How does a small helical protein hold on to a surface that is part grease and part charge? Our site, on the 8-oxo-dGTP diphosphatase from Planctomycetia, sets methionine and leucine beside arginine and glutamate, so a partner must cover nonpolar atoms without stranding charged ones. We explore it with a 90-residue minibinder, comparing each mutant with the best design so far, the incumbent. All structures and binding outcomes here are computed, and none has been measured.

The target: MAYPQMIAPTFTRKKLGPPSLHPLESQVVVRPPTAIAIAVIEQGQQLLIGPRPDNLPLGGRWEFPGGKVEPGETPPEAAVRECLEETGLAIEVSHVLGRHRHEYEHDHVDLYFYACRTVDASAQPKAPFQWVPRMQLAEYRFPEANREIVLQLLAQA

The starting binder: MDKAFKETLENFAKIAPDDAEFLRKAVESGDKYNEEELRRILQVLAIMSVLIEAEEEKRGGEPLVGARKFLKENQERFARQLKEVLEAKQ

Predicted starting complex, target first:
């Protein structure tokens, strides 16, 4: 089970010349982006987050459930699968919250953020995931890639 | 008002001028506010926390100690007012 910790915020934009205007750039090998699906699960005024494991890049930061989109699945399907694997919760995707492209030195990542709800409101997540009040999200450090979504969630009070 | 906090608030005002002005007035006065106003103040302070963190990251992670202290003091001040207002409503 791949955990989203592989989306390291150690980001150094690799130099690319003016992207689409130079003929020689059409000959550059372009790697397709790695698609990452993230489940932003809200129940009442609480959001589900968990700490990143200390043994992975950016240990100590917090995150929403999620992971790599596998061959043959859509990003919403990946969000549901990853949430079940990581937290034990069955969820439904209601809509897209945001999509963001991040470029690492030798990698490109497409992040898909989905607004989700639990299928069973009484189900409890597996540790270390926990419910956090919306306004307390500001007390947690998230990877830079999550900042815009965190700000959107804070503004929705 | 702490200088770095003020600069962050001014940048926020470019996006949300009414919320920024409301917070500015609240932190500069000793006024009392009702429940809705207090929840709004605490919401904008939470947003400021995230914006301060973003600014620290741009500076290589060096903490904006003064801005964080000012933020915390005001969060505590207004959280106490909200508690008092809620207890008074029963």
């Amino acid at each position: 089970m791949a955990y989203p910790q592989m989306i390291a915020p150690t980001f150094t934009r690799k130099k690319l010349g003016p992207p689409s205007l130079h003929p020689l750039e059409s000959q550059v090998v372009v790697r397709p982006p790695t698609a990452i699906a993230i489940a932003v699960i809200e129940q009442g005024q609480q959001l589900l987050i968990g700490p990143r494991p200390d043994n992975l890049p950016l240990g100590g930061r917090w995150e929403f459930p999620g992971g790599k989109v596998e061959p043959g699945e859509t990003p919403p399907e990946a969000a549901v699968r990853e949430c079940l694997e990581e937290t034990g919760l069955a969820i439904e995707v209601s809509h897209v919250l945001g999509r963001h492209r991040h470029e690492y030195e030798h990698d490109h990542v497409d992040l898909y953020f989905y607004a989700c709800r639990t299928v069973d409101a009484s189900a409890q997540p597996k540790a270390p995931f926990q419910w956090v009040p919306r306004m307390q999200l500001a007390e947690y450090r998230f990877p830079e890639a999550n900042r815009e979504i965190v700000l959107q969630l804070l503004a929705q009070a | 008002m702490d200088k770095a906090f003020k600069e962050t608030l001014e940048n926020f005002a470019k996006i949300a001028p009414d919320d920024a002005e409301f917070l500015r007035k609240a932190v500069e006065s000793g006024d009392k506010y009702n429940e809705e106003e207090l929840r709004r103040i605490l919401q904008v302070l939470a947003i400021m926390s995230v914006l301060i963190e973003a600014e620290e990251e741009k500076r290589g992670g060096e903490p904006l100690v003064g801005a964080r202290k000012f933020l915390k003091e005001n969060q505590e001040r207004f959280a106490r007012q909200l508690k008092e207002v809620l207890e008074a409503k029963q």

The binder initially meets the target through helix 3. Substitutions always refer to the binder.

## Mutant 1: Q43->F + V50->S

Modeling suggests that with Q43->F + V50->S the binder loses affinity. Q43 rests against the target's M135 and hydrogen-bonds to the backbone of L154 and A155, while V50 nestles among the target's A138, R147 and L151. Phenylalanine cannot make those bonds, and serine offers less nonpolar surface. Either could matter, but the mutant has no reliable placement to inspect.

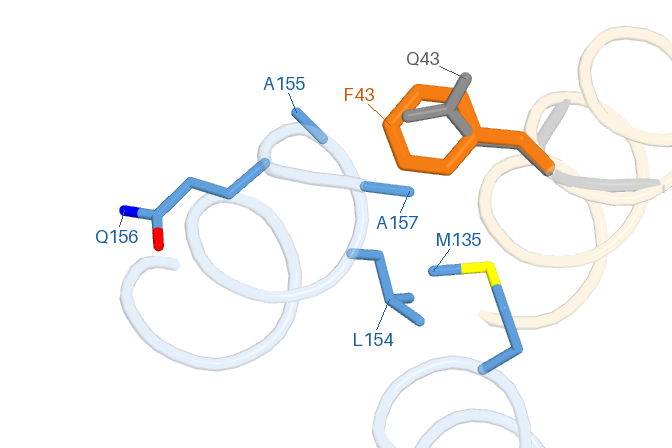
Q43->F near the target's M135, L154 and A155, with the old side chain gray, the new one orange and target residues blue. In every panel, a dashed line is a polar contact in that particular model; the text follows the consensus of the predictions, so the two can differ.

## Mutant 2: I47->K

Swapping in I47->K is predicted to leave a far weaker binder. I47 lies against the target's L154, and with lysine the model cannot settle on a complex. The likely problem is a charge pushed into a hydrophobic contact.

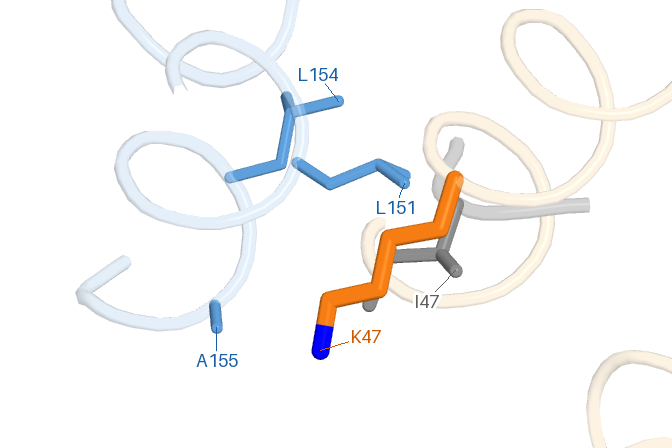
I47->K beside the target's L151, L154 and A155.

## Mutant 3: Q43->R

Predicted binding under Q43->R is improved. Arginine keeps the contact with the target's M135 and reaches A157, perhaps thanks to its length. Glutamine's hydrogen bonds disappear, as does one from the binder's S49 to the backbone of target A138, so counting hydrogen bonds would mislead us. This becomes the incumbent.

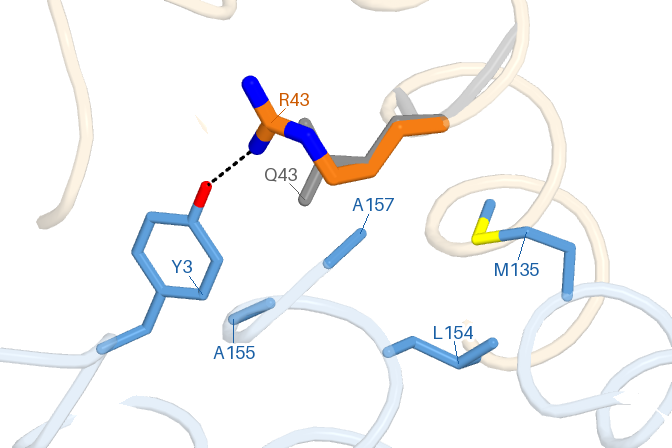
Q43->R with the target's M135, L154, A155 and A157.

## Mutant 4: L42->H + A54->I

The computed outcome of L42->H + A54->I is a loss of binding. Position 42 only grazes the target's M135 either way, and isoleucine touches target R147 as alanine does. The binder's E53 gains a salt bridge to R147, while V50 loses touch with it. Extra bulk at 54 may disturb the fit, though we cannot separate the two substitutions.

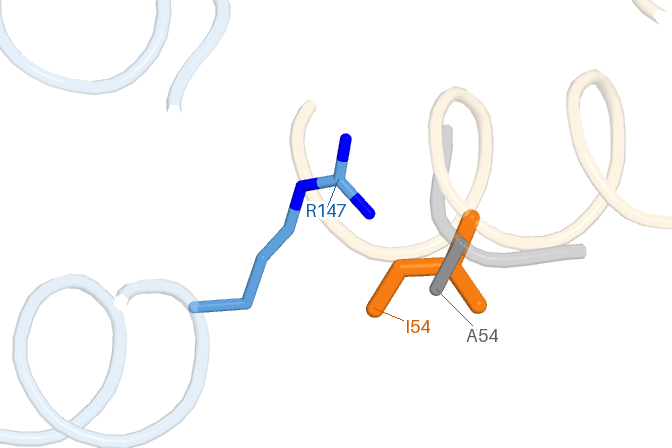
A54->I next to the target's R147.

## Mutant 5: R43->N + I47->V

With R43->N + I47->V, modeling suggests a steep drop in affinity. In the incumbent, R43 touches the target's M135 and A157, and I47 touches its Y3 and L154. Both replacements are shorter and may fall short of these partners, but the mutant's position is too uncertain to tell.

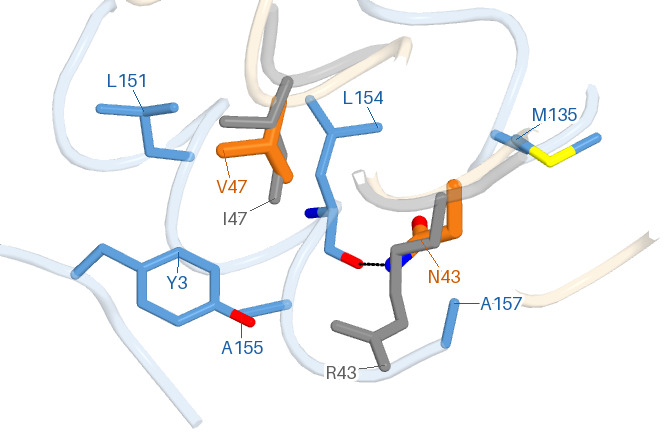
R43->N + I47->V among the target's Y3, M135, L154 and A157.

## Mutant 6: S49->Q + E57->D

Introducing S49->Q + E57->D should, by the model, leave a stronger binder. Where serine only brushes the target's A138, the longer glutamine rests against it and hydrogen-bonds to its backbone. At 57, salt bridges to the target's R61 and R147 become bridges to R141 and R147, though aspartate sits near the like-charged E144. Either substitution may help, and we carry both forward.

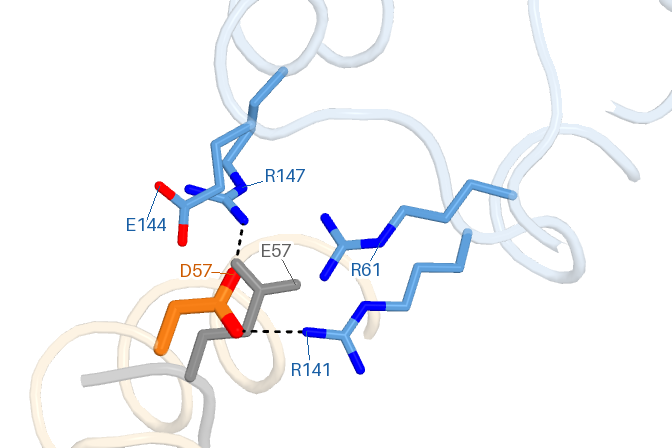
E57->D amid the target's R61, R141, E144 and R147.

## Mutant 7: L42->W + E53->D

Binding under L42->W + E53->D is predicted to be severely impaired. Yet tryptophan makes fuller contact with the target's M135 than leucine, aspartate keeps glutamate's salt bridge to target R141, and the binder's D57 adds one to R61. The contacts do not explain this result.

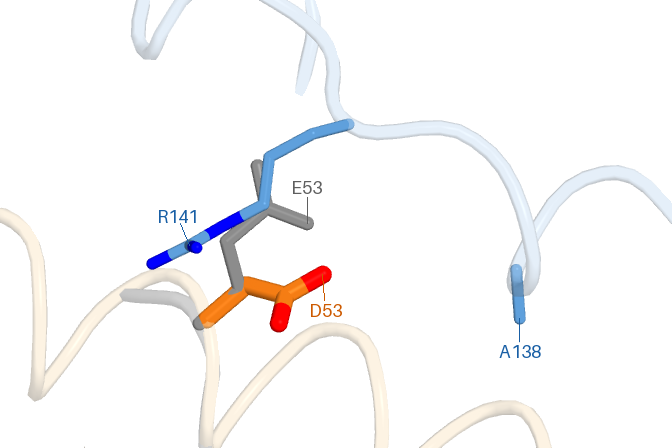
E53->D near the target's A138 and R141.

## Mutant 8: A54->Y + D57->W

The expected outcome of A54->Y + D57->W is a large loss of binding. A54 sits against the target's R147, and D57 pairs with R141 and R147. No dependable complex emerges with the two aromatics. Crowding and the missing negative charge are both plausible causes.

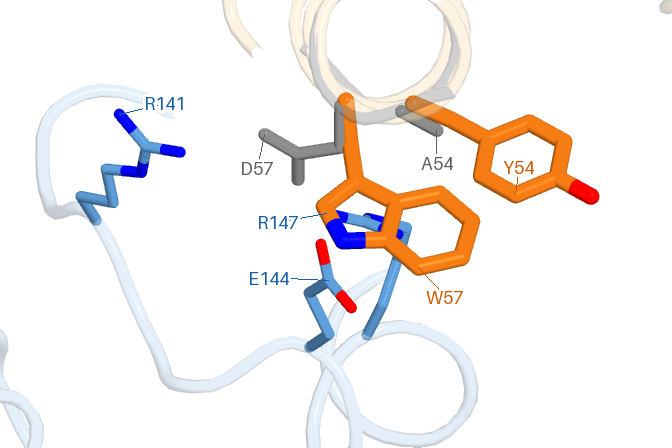
A54->Y + D57->W by the target's R141, E144 and R147.

## Mutant 9: Q81->M

Modeling suggests that with Q81->M the binder roughly retains its affinity. This position is on helix 4, and neither side chain makes lasting contact with the target, which probably explains the indifference. We keep the incumbent.

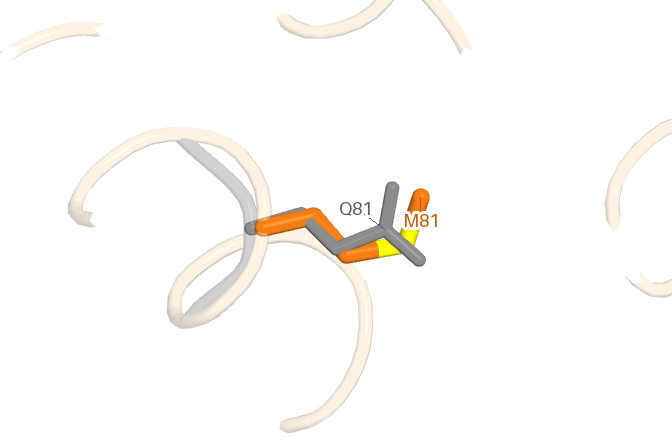
Q81->M, with no target residue close enough to draw.

## Mutant 10: R43->Y + V50->W

Swapping in R43->Y + V50->W is expected to leave a much weaker binder. R43 lies along the target's M135, L154 and A157, and V50 fits among its A138, R147 and L151. The mutant finds no convincing arrangement. Tryptophan may overfill valine's space, but tyrosine could also be responsible.

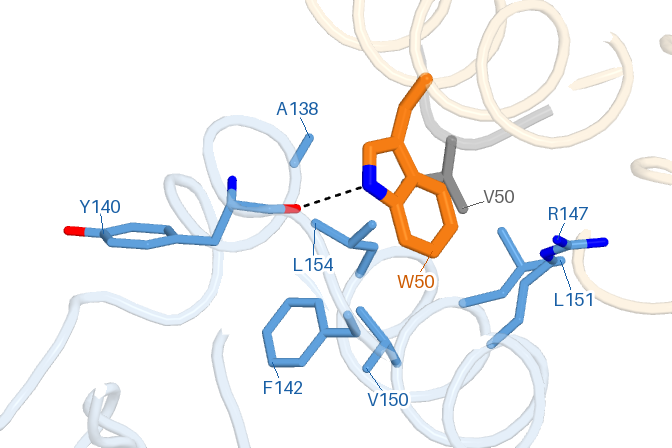
V50->W among the target's A138, R147, V150 and L151.

## Mutant 11: R43->H

Computed binding under R43->H is sharply impaired. Histidine keeps the target's M135 and hydrogen-bonds to the backbone of L154, and the binder's D19 gains contact with target Y3. But arginine's packing against L154 and A157 is gone. Here position 43 changes alone, and we can infer that a backbone hydrogen bond does not make up for arginine's reach or charge.

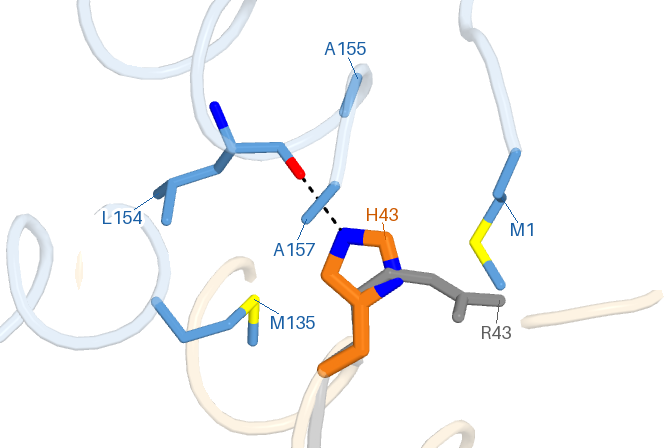
R43->H with the target's M135, L154 and A157.

## Mutant 12: Q49->G

The modeled outcome of Q49->G is a major loss of binding. Glutamine's packing and backbone hydrogen bond at the target's A138 vanish, and glycine offers nothing in return. It may also loosen the helix. Either way, Q49 appears to earn its place.

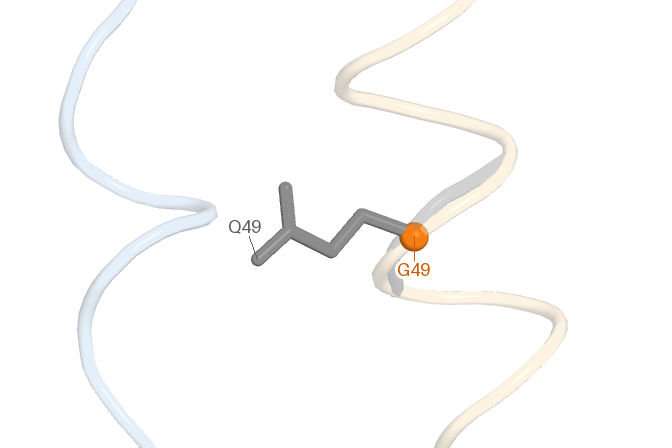
Q49->G, with no target residue near enough to show.

## Mutant 13: E53->Q + A54->G

Modeling suggests that E53->Q + A54->G gains affinity for the target. Position 53 trades a salt bridge with the target's R141 for a hydrogen bond to the backbone of A138, and glycine only skims R147, where alanine sits snugly. Elsewhere, the binder's V50 reaches target V150, E56 takes over the pairing with R141, and D57 bridges to R61. The helix may be seating itself better, though neither substitution can claim sole credit. Both enter the incumbent.

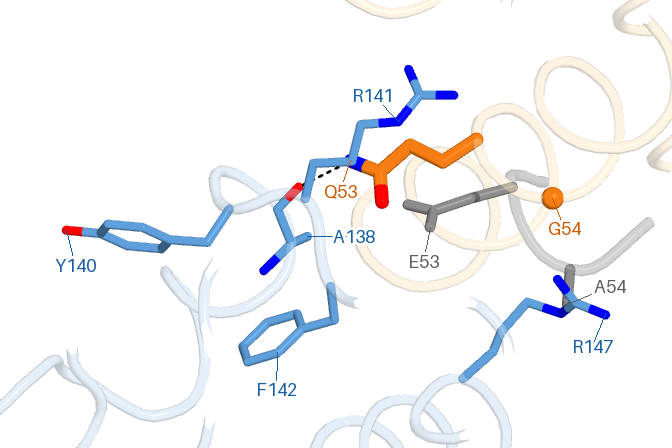
E53->Q + A54->G near the target's A138, R141 and R147.

## Mutant 14: R43->M + D57->I

Bringing in R43->M + D57->I is predicted to leave a far weaker binder, with no trustworthy placement. R43 touches the target's M135, A155 and A157, and D57 pairs with its R61 and R141. Methionine is long but uncharged, and isoleucine cannot form salt bridges, so losing either charge may be costly.

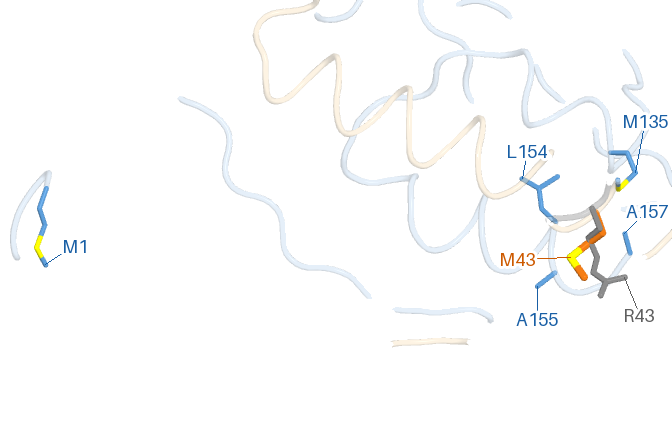
R43->M beside the target's M135, A155 and A157.

## Mutant 15: Q49->K + Q53->G

Predicted binding under Q49->K + Q53->G is impaired. Lysine still touches the target's A138 and turns a hydrogen bond with E139 into a salt bridge. However, both glutamines' bonds to the A138 backbone are lost, and the binder's F12 and I15 lose their hold on the target's Q5 and M6 region. The new charge pair seemingly cannot compensate.

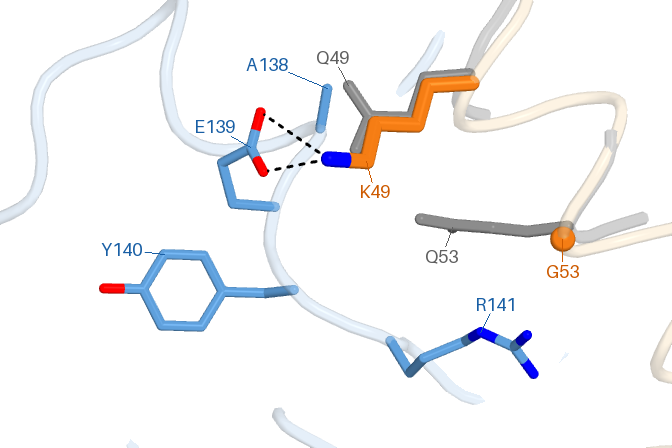
Q49->K + Q53->G facing the target's A138, E139 and R141.

## What the target asks of a binder

The best design overall is mutant 13, carrying Q43->R + S49->Q + E53->Q + A54->G + E57->D. It is predicted to bind far better than the start, with a confidently modeled interface.

Its sequence: MDKAFKETLENFAKIAPDDAEFLRKAVESGDKYNEEELRRILRVLAIMQVLIQGEEDKRGGEPLVGARKFLKENQERFARQLKEVLEAKQ

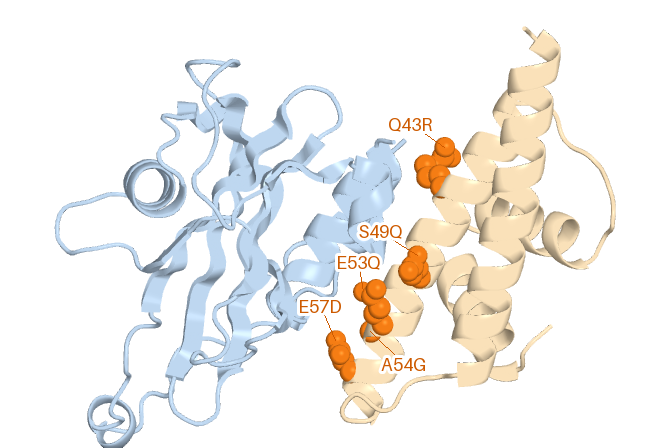
The final complex, with the target pale blue, the binder pale orange and side chains that differ from the start as orange spheres.

The predictions favor a binder helix with a nonpolar middle: I47 against the target's Y3, A46 against L154, and V50 and L51 against L151. At one end they favor arginine at 43, spanning the target's M135 and A157. At the other, acidic E56 and D57 meet the target's R141, with D57 also reaching R61. Between them, glutamines at 49 and 53 bond to the backbone of target A138, and position 54 stays small. The binder's F12, I15, A16 and D19 cover the target's N-terminal stretch, though none is varied here.

The predictions argue against lysine at 47, histidine at 43 and glycine at 49. More tentatively, because these substitutions come in pairs, they discourage bulk at 42 and 54, a much larger or more polar residue at 50, and removing the acid at 57.